The target was a bacterial TraR/DksA family transcriptional regulator: MNKEERALLKQKIIDTIQQTREEIRHLEDATQPIAPENAIGRVSRMDAINNKSVSEATLRSAKKKLSNLEAALTKVDLPEFGICVRCKQAIPPARLMFMPQSNRCVRCAER

The starting antibody Fv had a heavy chain (HC) and a light chain (LC), each numbered sequentially: VH: EVTLKESGPALVKPTQTLTLTCTFSGFPKLLILRGVGWIRQPPGKALEWLANISSSNNKIYNPSLKNRLTISKDTSKNQVVLTMTNMDPVDTATYYCARMKDLYPAVWGQGTMVTVSS VL: DIQMTQSPSSLSASVGDRVTITCLASEDIYKEVAWYQQKPGKAPKLLIYAADELQSGVPSRFSGSGSGTDYTLTISSLQPEDFATYYCQQLYNYPFTFGGGTKVEIK

Folding the sequences together gives this model.
Amino acid sequence: MNKEERALLKQKIIDTIQQTREEIRHLEDATQPIAPENAIGRVSRMDAINNKSVSEATLRSAKKKLSNLEAALTKVDLPEFGICVRCKQAIPPARLMFMPQSNRCVRCAER
Amino acid sequence: EVTLKESGPALVKPTQTLTLTCTFSGFPKLLILRGVGWIRQPPGKALEWLANISSSNNKIYNPSLKNRLTISKDTSKNQVVLTMTNMDPVDTATYYCARMKDLYPAVWGQGTMVTVSS
Amino acid sequence: DIQMTQSPSSLSASVGDRVTITCLASEDIYKEVAWYQQKPGKAPKLLIYAADELQSGVPSRFSGSGSGTDYTLTISSLQPEDFATYYCQQLYNYPFTFGGGTKVEIK
Repeated sequence: MNKEERALLKQKIIDTIQQTREEIRHLEDATQPIAPENAIGRVSRMDAINNKSVSEATLRSAKKKLSNLEAALTKVDLPEFGICVRCKQAIPPARLMFMPQSNRCVRCAER
Repeated sequence: EVTLKESGPALVKPTQTLTLTCTFSGFPKLLILRGVGWIRQPPGKALEWLANISSSNNKIYNPSLKNRLTISKDTSKNQVVLTMTNMDPVDTATYYCARMKDLYPAVWGQGTMVTVSS
Repeated sequence: DIQMTQSPSSLSASVGDRVTITCLASEDIYKEVAWYQQKPGKAPKLLIYAADELQSGVPSRFSGSGSGTDYTLTISSLQPEDFATYYCQQLYNYPFTFGGGTKVEIK
């Protein structure tokens, strides 16, 4: 990765951190406790409980993403940046530009 | 469970700007977790990748079209929007949005046919 | 740009046949290959990603293989519902180019 490509990727990481922090804030608002309202039928309340569970899983995933992005920012200037932590192969350039938080290739991430 | 639907005009005149919207049905704020891509297919021809937007608003474009394409998202509406300027009859195609697995278009919408003619 | 040369452009086969479809990349793509099935009037369906990983819900008769520049989709025992056009796509670097397609016709 040349100097210009690394600078662009570093800026992408910074921008993505900002966006992910905003996403987390919105998700924290969406995961407020569900009140047991009598105006909602059993099916409607079960739908609301299911939606909250999905939103909570989404929030946990976003927080993990933020942690990975922050770690990537501390490492982006290092020569080993962009190497899959599991298989030690280079992570494809397009994957790093699109998901700079990635520390695994798609194969190692899906296993 | 999650479905995608493309919407936009069926007919566009040459030089006009095309605006397409991809709407997700299902759980709210799924665009926070997943990226979206746009792909087109001219009638009877192969597929052509257009653009991707990540859950964190990172954007990549087909270099041959980058001056004509803008991709954006509105997580409050569960929507992704693609605009393409200066339309030409060669841009006649079915346009698909797809939810990404990594960079891979994993779940596709039904597609919307856009015809560019006078 | 990375070109994907897909062959054959079409084939006819009988139910139960083993079918292979090949994509040749113009440079090494490090197994960043997807395979899709497209039926007439329908959107493509992801079958295989990362050259050899089966997408959830896809029958096990579909498999992918290859490395470097040479990649193959195999249908081990062709079924009537497998009549479709198949595409490969590289996801190594943008633009993410597709092969020209292979139309599979059932005899």

All structures and binding outcomes here were predicted from modeled interfaces, not measured.

## Trial 1: Three loops and a reversed charge

The HC replacements were I to L at position 32, S to T at 54 and Y to R at 104, where the old residues touched target L27, F98 and V106, respectively. The LC took K to E at 31, near target R107. Computed binding fell sharply. No reliable pose emerged to show which replacement was responsible.

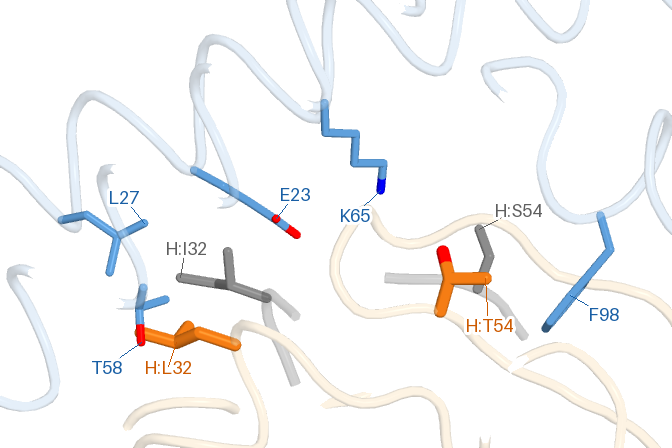
HC I to L at 32 and S to T at 54 (old gray, new orange), with target L27 and F98 (blue). Throughout, dashed lines are the polar contacts of just the one model drawn; the text goes by what most predictions agree on, which may be fewer bonds.

## Trial 2: Two smaller side chains

HC Y to V at position 104 accompanied LC E to D at 32, shortening residues that met target V106 and P92. The variant was expected to be a weaker binder. Its placement was too uncertain to reveal why.

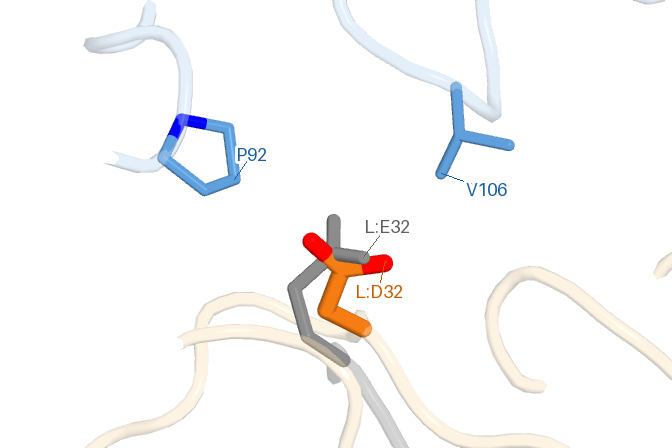
LC E to D at 32, with target P92 and V106.

## Trial 3: Phenylalanine at HC 60

HC I to F at position 60 replaced a residue resting on target F98. Computed binding held steady. The ring also reached target K12 and M97, but HC S56 lost its hydrogen bond to target T20, possibly offsetting the gain.

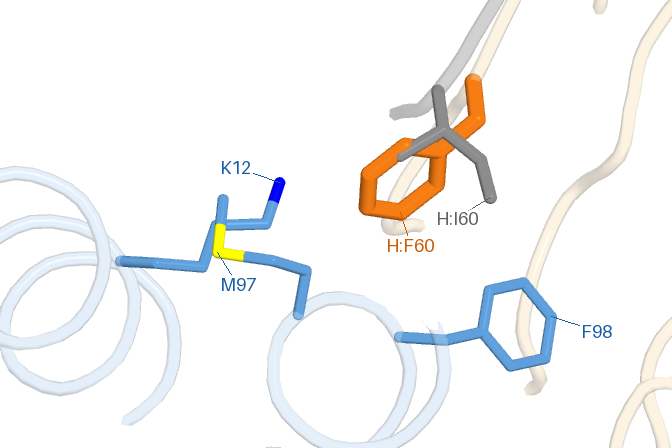
HC I to F at 60, with target K12, M97 and F98.

## Trial 4: HC 32 and 58

The HC took I to R at position 32, which touched target L27, and N to H at 58, which lay against target K12 and hydrogen-bonded to T16 and the F98 backbone. Computed binding went down. Without a dependable pose, the cause stayed open.

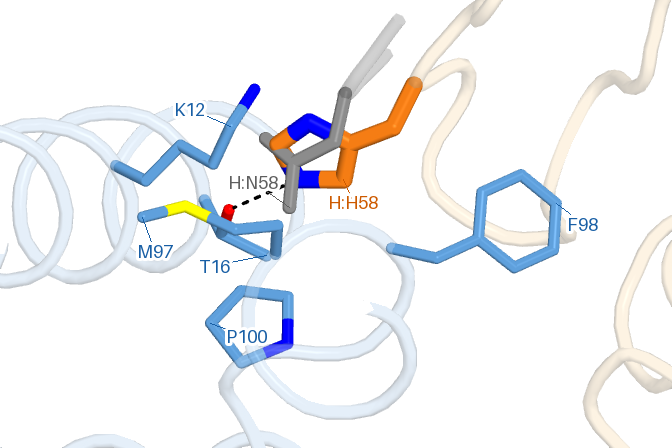
HC N to H at 58, with target K12, T16 and F98.

## Trial 5: HC 52 and 101

HC N to L at position 52 and K to H at 101 altered residues touching target F98 and E110, respectively. Predicted binding was about the same. Both contacts survived, and the histidine added a hydrogen bond to target E110, while the one to target T20 disappeared.

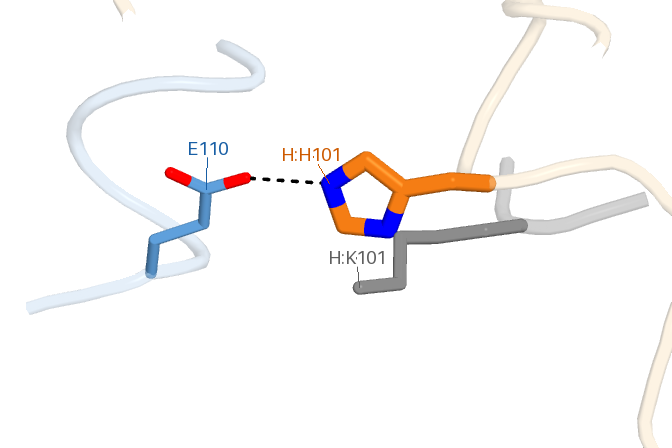
HC K to H at 101, with target E110.

## Trial 6: Charges in the first LC loop

LC K to D at position 31 reversed a positive charge near target R107, and LC E to N at 32 neutralized a residue beside target P92. Computed binding barely moved. The asparagine kept its contact and the aspartate formed a salt bridge with target R107, so favorable charge pairing apparently did not guarantee a gain.

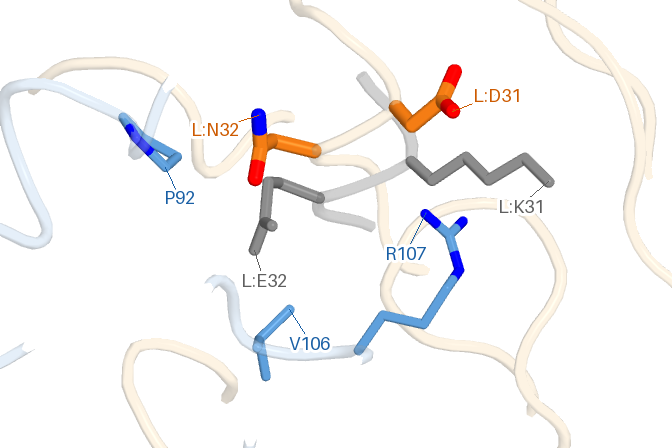
LC K to D at 31 and E to N at 32, with target P92 and R107.

## Trial 7: Leucine at HC 58

HC N to L at position 58 removed the amide that hydrogen-bonded to target T16 and F98. The variant was expected to bind about equally well. Leucine nestled against target K12, T16 and P100, perhaps making up in nonpolar contact for the lost bonds.

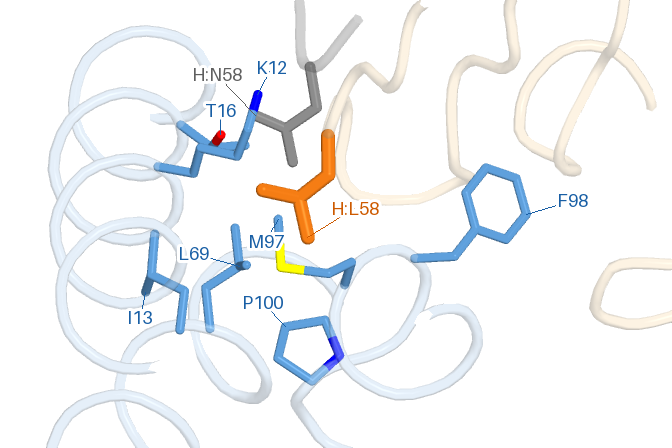
HC N to L at 58, with target K12, T16 and P100.

## Trial 8: Replacements in both chains

The HC received I to W at position 32, beside target L27, plus N to T at 52 and S to R at 54, both against target F98. The LC received E to R at 32, beside target P92. A much weaker binder was predicted. No trustworthy pose resulted, though crowding by the larger side chains was plausible.

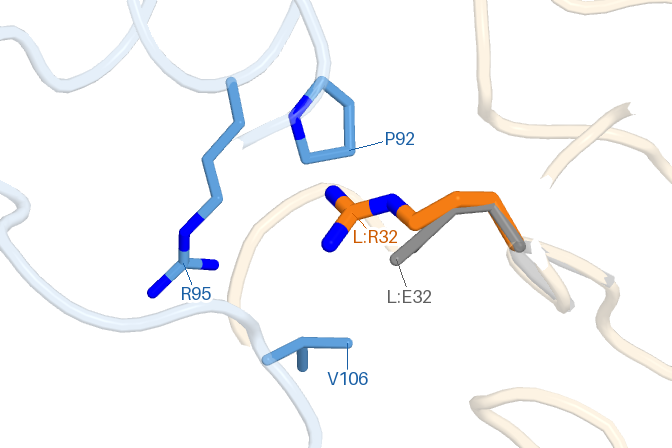
LC E to R at 32, overlaid on the earlier pose with target P92, R95 and V106.

## Trial 9: LC 53 and 93

LC E to I at position 53 removed salt bridges to target R107 and R111, while LC N to K at 93 changed a residue grazing target P93 and A94. Computed binding stayed level. Isoleucine lay against target R107 and lysine brushed A94, suggesting that those bridges were dispensable.

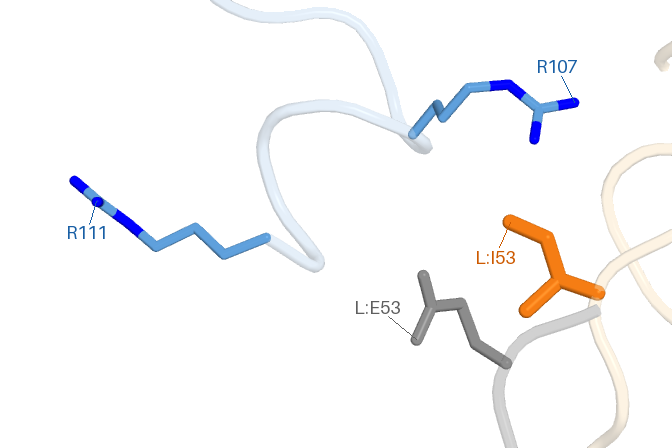
LC E to I at 53, with target R107 and R111.

## Trial 10: Proline at HC 60

HC I to P at position 60 again changed a neighbor of target F98. No real shift in binding was predicted. Proline preserved the contact, and the loop apparently accommodated its restricted backbone.

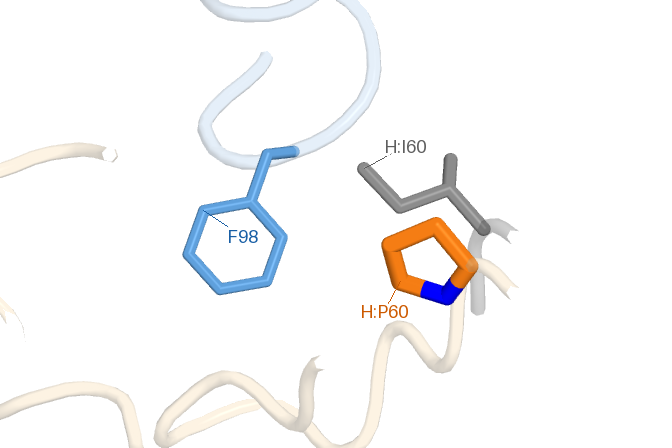
HC I to P at 60, with target F98.

## Trial 11: Tyrosine at HC 53

HC I to Y at position 53 enlarged a residue that only skimmed target F98. Computed binding dropped steeply, and the complex could not be placed reliably. So faint a contact did not explain the loss; the isoleucine may have supported its own loop.

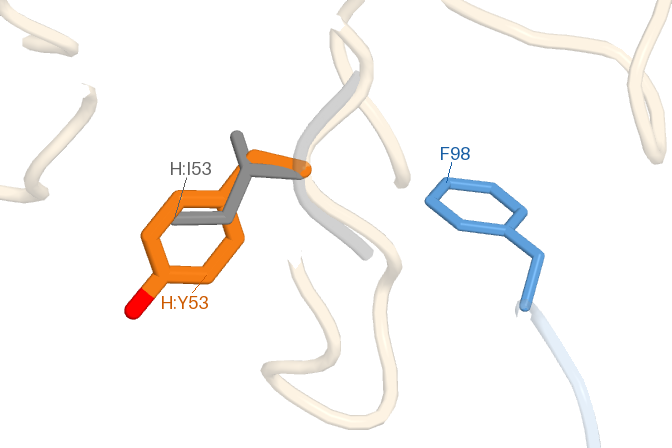
HC I to Y at 53, overlaid on the earlier pose with target F98.

## Trial 12: Histidine at HC 60

HC I to H at position 60 put a polar ring where isoleucine had met target F98. The variant was expected to be a stronger binder and succeeded the starting Fv as the working design. Histidine touched target M97 and F98, while HC M100 reached target F98 and LC N93 reached target P93. LC Y92 gained a backbone hydrogen bond to target A94, but had also done so with phenylalanine or proline at HC 60. The advantage may have been broader packing without sacrificing the bond to target T20.

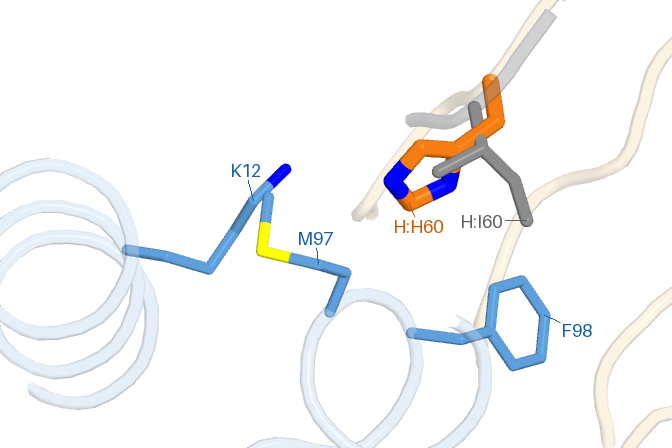
HC I to H at 60, with target K12, M97 and F98.

## Trial 13: HC 32 and 54

HC I to A at position 32 and S to T at 54 changed residues now touching target T58 and F98. Computed binding went far down, leaving no credible pose. Every variant altering HC S54 had fared badly, hinting at limited room there, although none changed it alone.

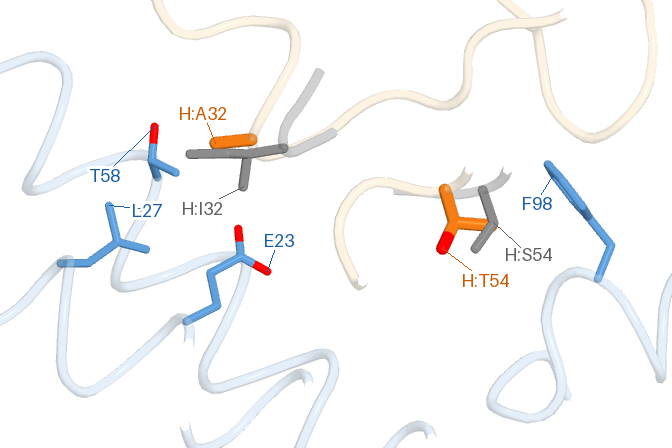
HC I to A at 32 and S to T at 54, with target T58 and F98.

## Trial 14: HC 31, 32 and 105 with LC 53

HC L to Y at position 31 and P to L at 105 replaced residues without lasting target contacts. Alongside came HC I to A at 32, beside target T58, and LC E to I at 53, which had formed a salt bridge with target R107. Computed binding went up, and all four entered the working design.

HC Y31 and L105 found no stable partner, HC A32 grazed target E23, and LC I53 rested on target R107. HC H60 gained a hydrogen bond to target K12. The benefit may have been indirect, and no single replacement could be credited.

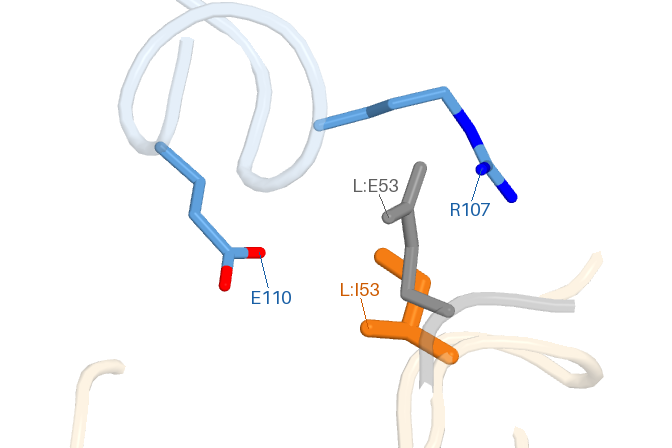
LC E to I at 53, with target R107 and E110.

## Trial 15: HC 29 and 104

The HC took K to N at position 29, which touched target V54, and Y to R at 104, which by now scarcely reached target V106. A stronger binder was predicted, and both were carried forward. Arginine formed a salt bridge with target E110, while asparagine brushed target L27 and S55. HC P28 took over contact with target V54, and LC Y94 met target M97. Charge pairing and repacking could both have contributed.

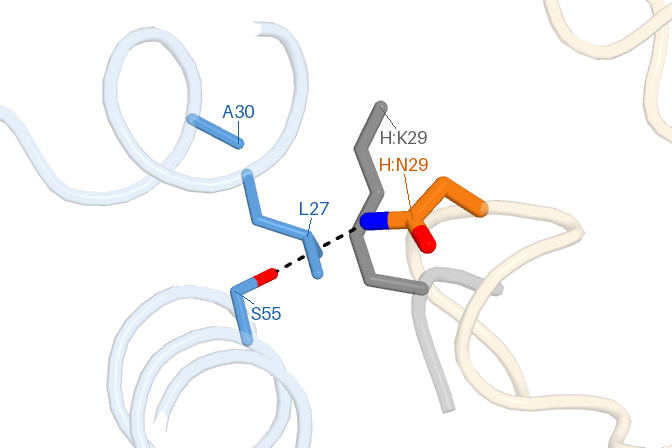
HC K to N at 29, with the old binder overlaid on the new pose near target L27 and S55.

## Trial 16: Tyrosine at LC 93

LC N to Y at position 93 enlarged a residue lying against target P93. Computed binding was essentially unchanged, and the working design stayed. The ring kept the same partner, so its extra surface seemingly added little.

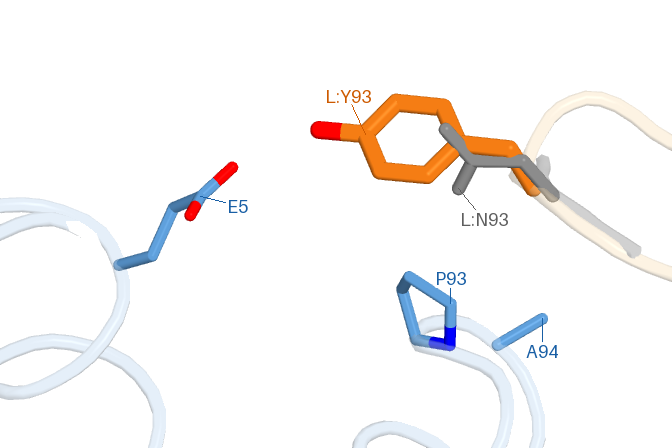
LC N to Y at 93, with target P93 and A94.

## Trial 17: Across the HC loops

HC P to L at position 28 altered a contact with target N51 and V54. HC G to L at 35 and N to R at 52 changed residues that respectively grazed and pressed against target F98. HC L to N at 103 replaced a side chain set among target A94, R95, F98 and M99. The variant was expected to be a far weaker binder. Its pose was unresolved, but added bulk and lost nonpolar contact around target F98 were possible causes.

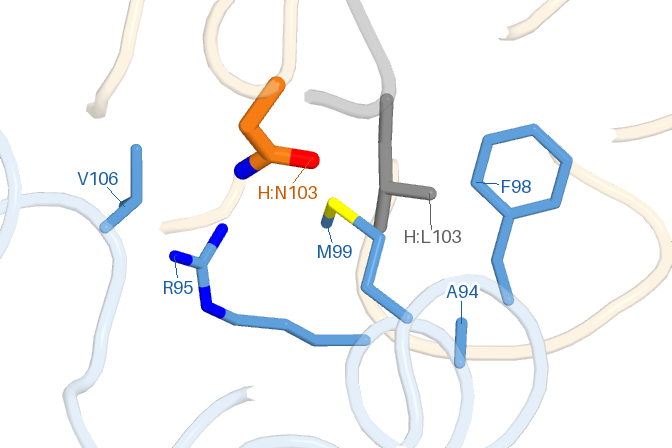
HC L to N at 103, overlaid on the earlier pose with target A94, R95, F98 and M99.

## Trial 18: Glutamate at HC 31

HC Y to E at position 31 removed a ring that had by then settled against target E23, H26 and L27. Computed binding went down. Glutamate held no steady contact, HC P28 left target V54, and HC N58 traded hydrogen bonds with target K12 and M97 for one with T16. Lost aromatic packing, perhaps with repulsion from target E23, was the likely reason.

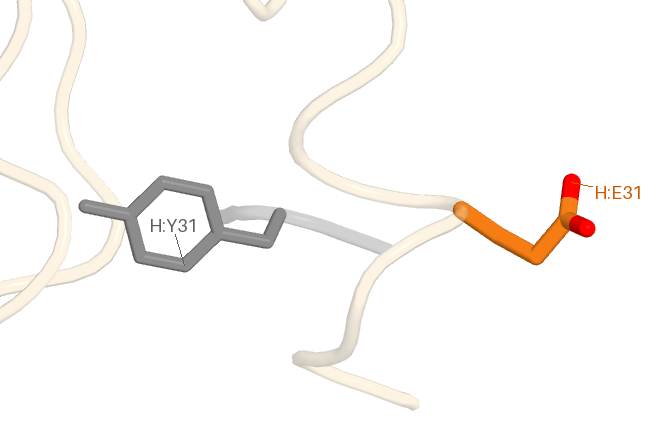
HC Y to E at 31, with the old binder overlaid on the new pose and no target residue close enough to draw.

## What the predictions favored

The working design from trial 15 was best overall, and was expected to be a much stronger binder than the starting Fv: VH: EVTLKESGPALVKPTQTLTLTCTFSGFPNLYALRGVGWIRQPPGKALEWLANISSSNNKHYNPSLKNRLTISKDTSKNQVVLTMTNMDPVDTATYYCARMKDLRLAVWGQGTMVTVSS VL: DIQMTQSPSSLSASVGDRVTITCLASEDIYKEVAWYQQKPGKAPKLLIYAADILQSGVPSRFSGSGSGTDYTLTISSLQPEDFATYYCQQLYNYPFTFGGGTKVEIK

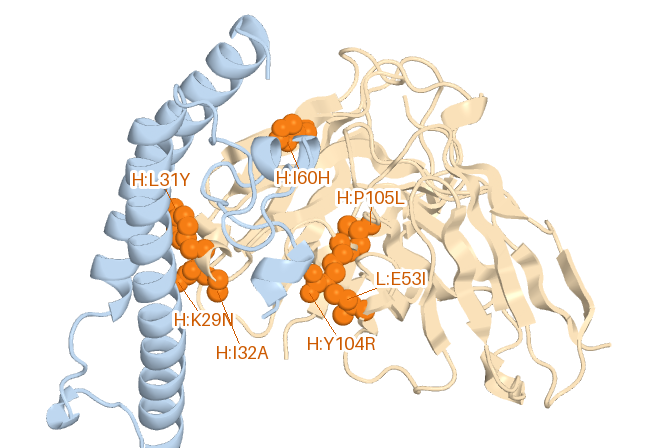
The final complex, with the target pale blue, the binder pale orange and replaced side chains as orange spheres.

In this moderately confident model, the interface centered on target F98, surrounded by HC N52, S54, H60, M100 and L103. The predictions favored histidine at HC 60 and supported keeping nonpolar HC L103. LC Y92, Y94 and F96 supplied aromatic packing nearby, and tyrosine was preferred to glutamate at HC 31, against the target helix bearing L27.

Polar contacts came from HC S56 and N58, with salt bridges joining HC D102 to target R95, HC R104 to target E110 and LC D52 to target R107. HC 58, LC 53 and LC 93 tolerated different chemistry. The predictions argued against tyrosine at HC 53, an acid at HC 31 and, less certainly because those replacements came in groups, a larger residue at HC 54 or a polar one at HC 103.